# Designing a minibinder against Halobacteriovorax tRNA-uridine aminocarboxypropyltransferase

Target sequence: MSREYCPKCEKALGGCICKYATEVANDSFITILRHPSEIKNIKGTAGILKLSLQRIRLIDSEIFEKDDVLLKDFENILIYPSESSCELTQMNFSKNKSYNFIFIDGTWKKAFKIFQLNSFLSEIPCIHLELERVSSYSKIRKQREGGFSTLEAVTEVLSFVDNTPLENLENNFKSFINDLSKFTDS

Starting binder: MDFSGLSDEELEEALAEAAKYMLENEEAWRVFEELFDLWFERSGGSYREYRYIAKRFFAARRQ

The predicted pose of the binder on its target:
């Protein structure tokens, strides 16, 4: 008998993430560039976002077409700590503009590889996050992997820019962390 | 290659140098990856440490 998969989230049934999804009506568009090595990662959070956000794209590759990533008539902004990036809280956002916030989902070395392989990413405005509090996610993906999850990064941006109501998604994320910690802390 | 004997400063220099060539071929990527993994182990790999070392990568690749 072959391994069974959830038809909606495409995870193995034992790792189904659908119960952590909740509908979010986000005003700013979210684009996630997911490194292929993250697709099967049970600790990955991009799938929860894909199932939850109304205005989201999740693209799996190392090399991307510019026209697949950048949205016409949007302010396209990369969320990545590049040399030219400005910190999120120092930025002003206009209600008269539509934003496409682009994230790279992968370890830091793989995100750096994606950034270098896709030169158009260095040609758009870039913002970095300075989240200095201890991340709940770091307990799941050991401190050595560093940083916040893709879900935490996306919710920070949506909260800051749009005041998007995220309480239900954040509660589901806490449940996700809690369920995973029962299998990873052993 | 065994990089475990490098001091922290030597490791950062080697990693920045490897960043110049990391896309040229699979061996160059593997060297970068091995040095990065060692740096990650030693530094703890926090977001702050990554931002610091990434500035070295960007500087090295401009040349």
């Amino acid at each position: 008998m072959s391994r069974e998969y959830c038809p909606k989230c495409e995870k193995a049934l034992g790792g189904c993430i659908c119960k952590y999804a909740t509908e979010v009506a986000n005003d700013s568009f979210i684009t996630i560039l997911r490194h292929p090595s993250e697709i099967k990662n049970i600790k990955g959070t991009a799938g929860i976002l894909k199932l939850s956000l109304q205005r989201i794209r999740l693209i799996d590759s190392e090399i991307f077409e510019k026209d697949d990533v950048l949205l016409k008539d949007f302010e396209n902004i990369l969320i990545y700590p590049s040399e030219s990036s400005c910190e999120l809280t120092q930025m002003n956002f206009s209600k008269n503009k539509s934003y496409n916030f682009i994230f790279i989902d992968g370890t830091w070395k793989k995100a750096f590889k994606i950034f270098q392989l896709n030169s158009f990413l260095s040609e758009i405005p870039c913002i970095h996050l300075e989240l200095e509090r201890v991340s709940s996610y770091s307990k799941i993906r050991k401190q050595r992997e560093g940083g916040f999850s893709t879900l935490e990064a996306v919710t920070e941006v949506l909260s800051f820019v749009d005041n998007t109501p995220l309480e239900n998604l954040e509660n589901n994320f806490k449940s996700f962390i809690n369920d995973l910690s029962k299998f990873t802390d052993s | 290659m065994d990089f475990s004997g490098l001091s922290d400063e030597e490791l950062e220099e080697a990693l920045a140098e490897a960043a110049k060539y990391m896309l040229e071929n699979e061996e160059a990527w593997r060297v970068f990856e091995e040095l990065f993994d060692l740096w990650f182990e030693r530094s703890g790999g926090s977001y702050r440490e990554y931002r610091y070392i990434a500035k070295r990568f960007f500087a090295a690749r401009r040349q």

Every structure here is computed, and the effect of each substitution is inferred from those predictions rather than measured.

## Design 1: W29Q, Y50K and R62T

In the starting binder, W29 on helix 2 rests against target K113. On helix 3, Y50 hydrogen bonds to target Y80 and lies against P81 and W108, while R62 forms a salt bridge with target E83. With W29Q, Y50K and R62T, the binder may well bind the target far less avidly.

The prediction finds no reliable placement for this variant. Removing two aromatic rings and a charge pair could hurt in several ways, and no single substitution can be blamed. The starting binder remains the incumbent.

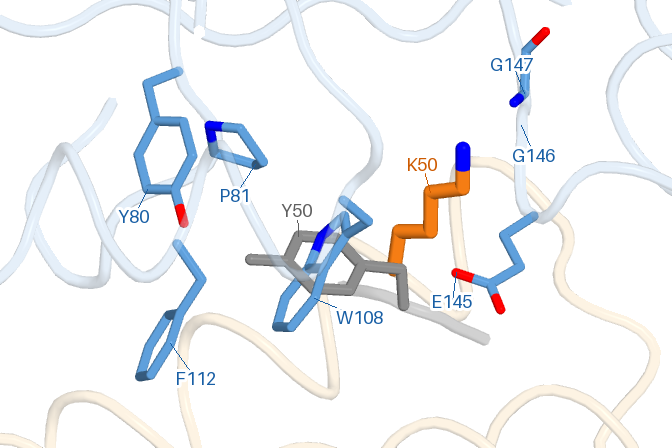
Y50K near target Y80, P81 and W108, with the old side chain in gray, the new one in orange and target residues in blue. Each close-up shows one of several predicted models, with close polar atoms joined by dashes; the text counts only contacts that most of the models share.

## Design 2: F40L, S46M and Y50H

Binder F40, on helix 2, touches target R144 and E145, loop residue S46 grazes target G146, and Y50 sits by target Y80, P81 and W108. The predicted call on F40L, S46M and Y50H is that they sharply reduce binding.

Again the pose is too uncertain to read contacts from. Both designs so far replace Y50, but the accompanying substitutions keep that from being more than a suspicion. The incumbent stays.

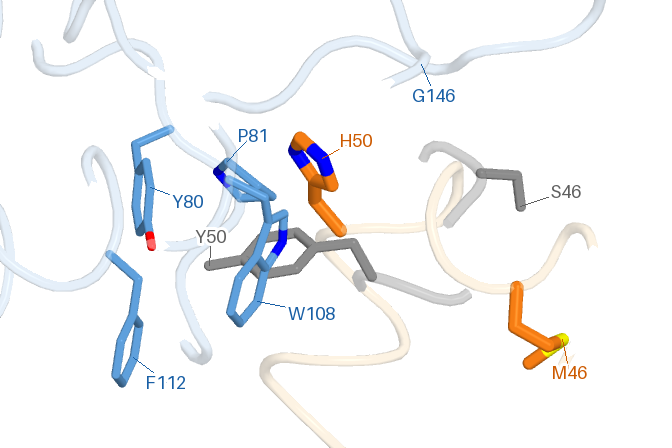
Y50H and S46M, shown with target Y80, P81, W108, F112 and G146.

## Design 3: F57M

F57, on the binder's third helix, leans on the ring of target F112. In the F57M variant, the modelled interaction with the target is greatly strengthened.

M57 touches the same residue, so a new partner does not explain the gain. A flexible methionine may settle against F112 more comfortably than a rigid second ring does. This design becomes the incumbent.

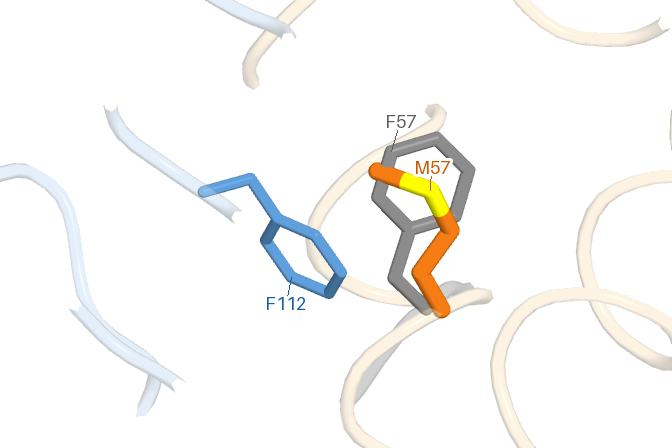
F57M beside target F112.

## Design 4: F40E

In the incumbent, binder F40 lies against E145 in a target loop. So here's the deal with F40E: it is predicted to bind the target better.

E40 makes no lasting contact with the target, which leaves the improvement unexplained by contacts. Possibly a large hydrophobic ring gains little beside this polar loop, and a water-friendly side chain suits the spot better. F40E is carried forward alongside F57M.

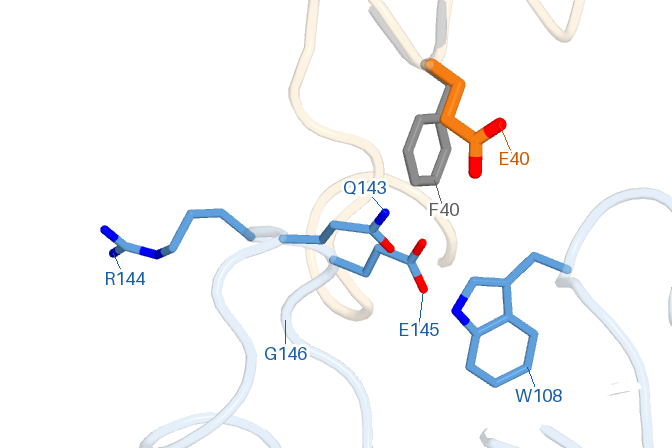
F40E near target W108 and the Q143 to G146 stretch.

## Design 5: F36P

Binder F36 extends from helix 2 to meet W108 and K109 on a target helix. The binder with F36P comes out as a much weaker predicted hit than the incumbent.

No dependable pose emerges. Proline removes the aromatic surface and also lacks the backbone NH that a helix needs, so both packing and fold may suffer. F36 is kept.

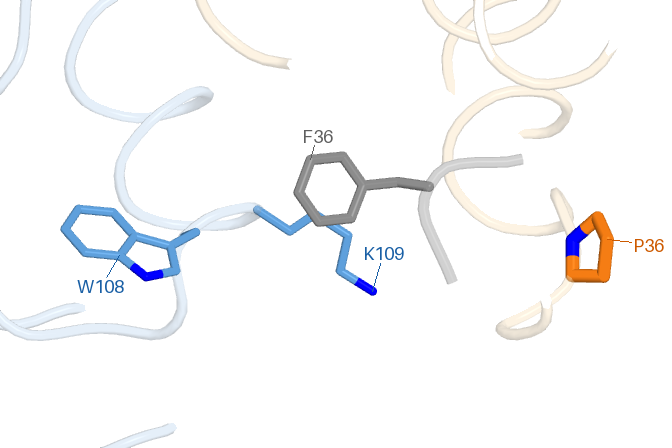
F36P by target W108 and K109, with the variant laid onto the earlier design's pose.

## Design 6: E33Y, Y47H and R61L

On helix 2, binder E33 forms a salt bridge with target K109. On helix 3, Y47 contacts target P81, W108 and L131 and hydrogen bonds to the L129 backbone, while R61 touches target F112 and hydrogen bonds to Q116. Swap in E33Y, Y47H and R61L, and the binder ends up far weaker in the prediction.

Y33 still touches K109 but cannot pair with its charge. H47 trades its old partners for target F148, and L61 keeps only F112. Elsewhere, binder A19 meets F112 and Y50 loses Y80 and P81. The missing salt bridge and the apparent shift in seating are both plausible causes, but neither is isolated. The incumbent stands.

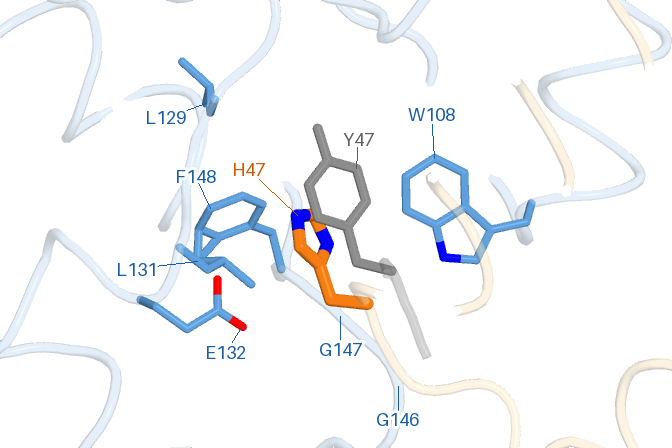
Y47H among target W108, L129, L131 and F148.

## Design 7: S46A, Y47H and Y50H

Binder S46 only brushes target E145 and G146. The tyrosines Y47 and Y50 both contact target P81 and W108, and hydrogen bond to the L129 backbone and Y80, respectively. With S46A, Y47H and Y50H, the binder may well bind the target about as before.

A46 has no consistent contact. H47 retains W108 and L131, while H50 lies against W108 and G146 and hydrogen bonds to W108. Smaller rings can apparently cover this patch, at least in this combination. Each histidine appeared earlier in a much poorer design, which shows how risky it is to blame one member of a group. The incumbent is unchanged.

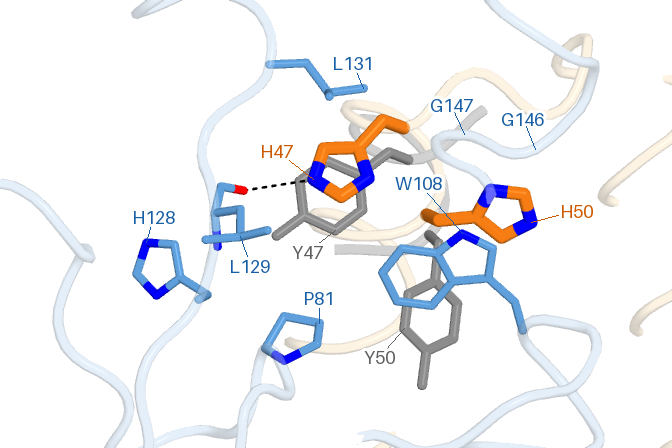
Y47H and Y50H around target W108, with P81, L131 and G146 also drawn.

## Design 8: R61I

Near the end of helix 3, binder R61 touches target F112 and Q116 and donates a hydrogen bond to the latter. The predicted call on R61I is that it does essentially nothing to binding.

I61 keeps the F112 contact and gives up Q116. The hydrogen bond seems to be worth little overall, perhaps because water can serve both partners equally well. The incumbent keeps R61.

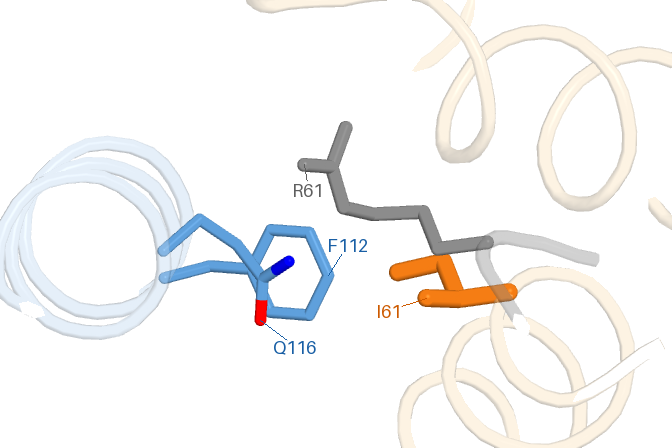
R61I next to target F112 and Q116.

## Design 9: F36L

This design returns to binder F36, the ring set against target W108 and K109. In the F36L variant, the computed interaction with the target is severely weakened.

L36 reaches K109 but no longer W108. Binder Y47 and Y50 also lose target P81, and Y50 loses its bond to Y80. Leucine is hydrophobic and comfortable in helices, so the likely problem is its shorter reach and lack of a flat face. Together with the proline result, this suggests that the ring itself matters. F36 stays.

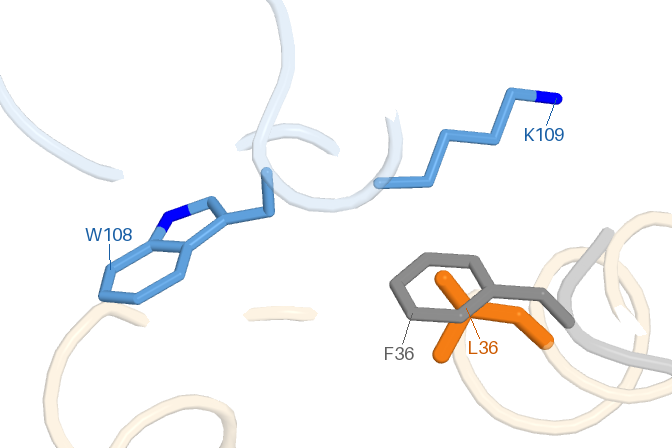
F36L facing target W108 and K109.

## Design 10: R62I

R62, the binder's penultimate residue, pairs with E83 in a target loop. Here's the deal with R62I: it is expected to bind the target worse.

I62 has no persistent target contact. The salt bridge is probably useful, since a short, uncharged side chain offers the acidic E83 nothing in its place. The same substitution is harmless in the prediction at position 61, so even adjacent arginines need separate judgments. R62 is retained.

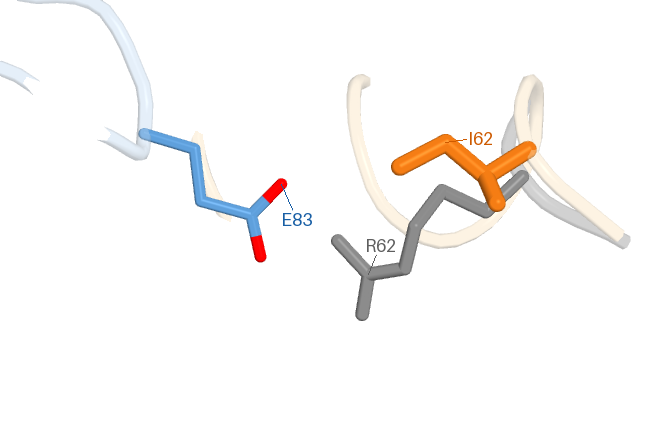
R62I and target E83.

## Design 11: R61T

Binder R61 again starts out against target F112, with its hydrogen bond to Q116. The binder with R61T is a comparable predicted hit to the incumbent.

T61 only skims Q116, and binder A19 picks up a contact with F112. A small polar residue does about as well here as isoleucine, suggesting that this position contributes little. The incumbent holds.

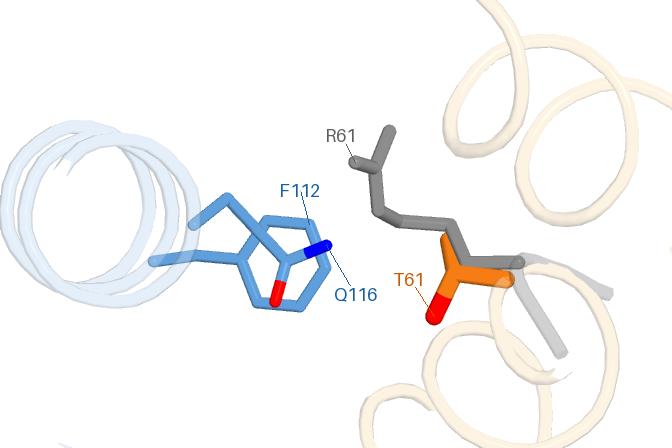
R61T alongside target F112 and Q116.

## Design 12: Y50V

The ring of binder Y50 spans target P81 and W108, and the residue hydrogen bonds to Y80. Swap in Y50V and the binder ends up with weaker predicted binding.

V50 retains only W108, and binder Y47 loses P81 as well. Valine probably covers too little of this patch, and its branched shape is less favorable in a helix. Histidine's showing in design 7 hints that a ring matters more than the particular bond to Y80. Y50 stays.

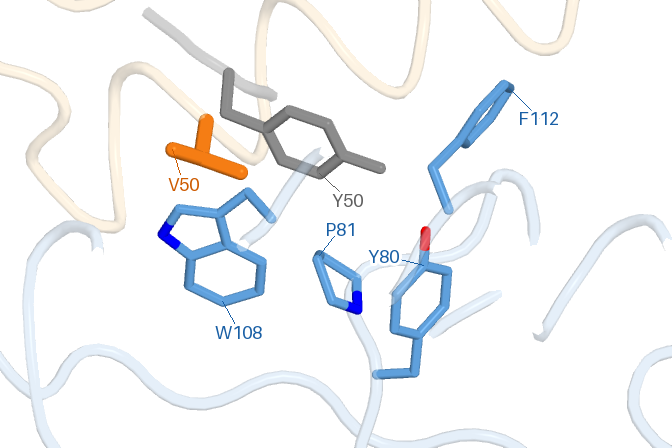
Y50V with target Y80, P81, W108 and F112.

## Design 13: A19E

A19, on the binder's first helix, makes only glancing contact with target F112. With A19E, the binder may well bind the target much less avidly.

E19 presses against F112 and gains a hydrogen bond to target Q116. Meanwhile, binder R61 loses F112 and its own bond to Q116, and binder M22 loses target K113. The likely reading is that glutamate crowds its neighbors and puts a charge against a hydrophobic ring, costs that the new hydrogen bond cannot repay. The incumbent keeps A19.

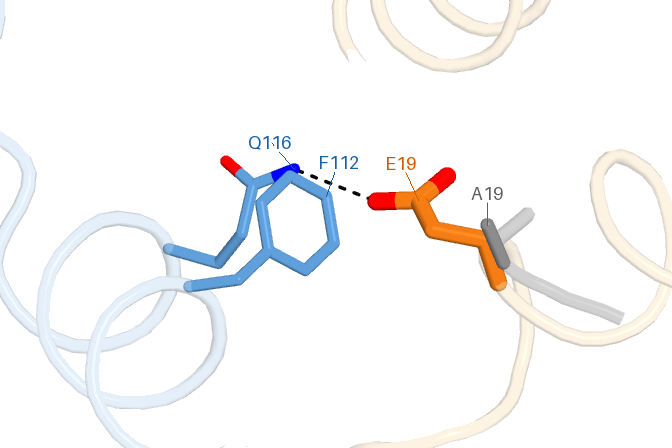
A19E close to target F112 and Q116.

## Design 14: S46N

Binder S46, in the loop before helix 3, lightly touches target E145 and G146. The predicted call on S46N is no real change in binding.

N46 just grazes G146. The position seems to lie at the rim of the interface, where one small polar residue can stand in for another. The substitution is not carried forward.

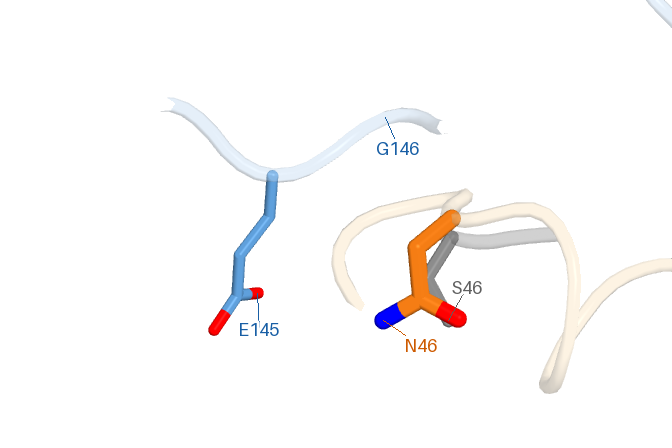
S46N by target E145 and G146.

## Design 15: W29Y, A54L and F58E

Binder W29 rests on target K113. On helix 3, A54 has no regular target contact, and F58 touches target S82, E83, F112 and F115. In the variant with W29Y, A54L and F58E, the modelled interaction with the target is strengthened.

Y29 keeps K113, and L54 now reaches both W108 and F112. E58 gives up F112, keeps the other contacts and hydrogen bonds to the E83 backbone, although it brings two negative charges close together. Binder K55 gains target S82 and E83, and binder F32 gains target K109. Y47 and Y50 lose P81, and the bond from Y50 to Y80 disappears, so those contacts appear dispensable here.

Leucine may be filling a gap between the target's rings while glutamate engages the polar loop, but credit belongs to the set. All three substitutions enter the incumbent.

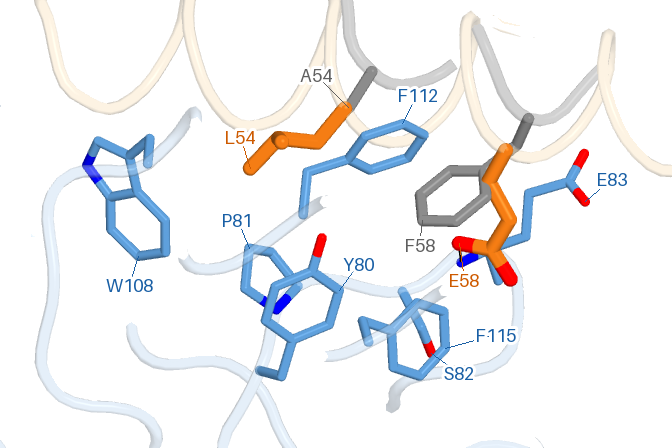
F58E and A54L with target S82, E83, W108, F112 and F115.

## Design 16: M57L

Binder M57 still sits against target F112 in the new incumbent. So here's the deal with M57L: it is predicted to bind the target about the same.

L57 keeps the F112 contact, though binder F32 loses target K109. The position seems to suit a medium-sized, nonaromatic hydrophobic residue, with no special need for sulfur. M57 remains.

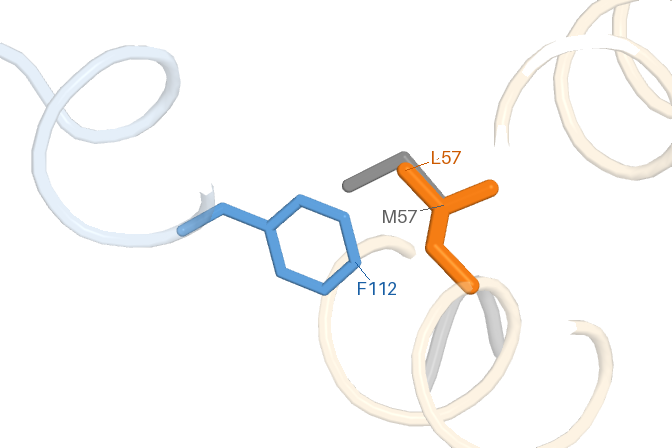
M57L against target F112.

## Design 17: R61V

Binder R61 continues to contact target F112 and hydrogen bond to Q116. The binder with R61V is a predicted hit on a par with the incumbent.

V61 touches Q116 without the hydrogen bond and lets go of F112. As with isoleucine and threonine, the arginine's contacts appear easy to spare. The incumbent stays.

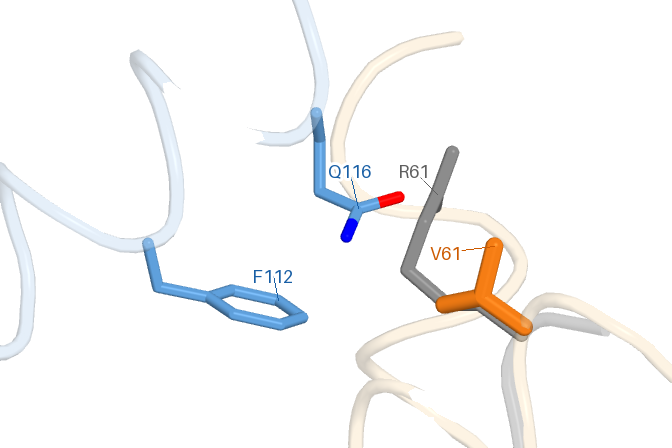
R61V near target F112 and Q116.

## The final design

The best design overall is design 15, which carries W29Y, F40E, A54L, F57M and F58E. Its interface is modelled with confidence, and it is predicted to bind far better than the starting binder.

Final sequence: MDFSGLSDEELEEALAEAAKYMLENEEAYRVFEELFDLWEERSGGSYREYRYILKRMEAARRQ

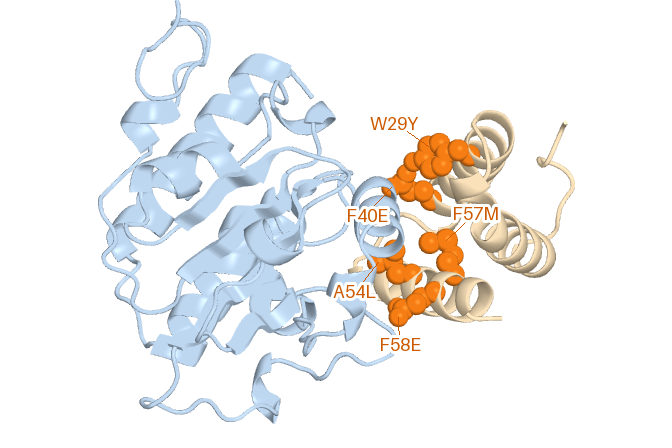
The whole final complex, with the target in pale blue, the binder in pale orange and the side chains that differ from the start as orange spheres.

## What this target wants from a binder

The predictions favor close hydrophobic packing around target W108 and F112. On the W108 side, that means phenylalanine at binder position 36 and rings at 47 and 50. Against F112, they favor methionine or leucine at 57 over phenylalanine. L54 bridges both target rings, though its support comes only as part of a set with Y29 and E58. Binder M22, L23 and F32 add contacts along the same target helix but are not tested by substitution.

Charge pairs surround this core. The predictions favor keeping binder R62 opposite target E83. Binder E33 and D37 also pair with target K109, and binder R51 with target E130, although none of these is tested alone. Glutamate is preferred to phenylalanine at binder position 40, while 46 and 61 tolerate the modest side chains tried in designs 7, 8, 11, 14 and 17.

The changes to avoid, going by these predictions, are leucine or proline at 36, valine at 50, an uncharged residue such as isoleucine at 62, and glutamate in place of the small alanine at 19.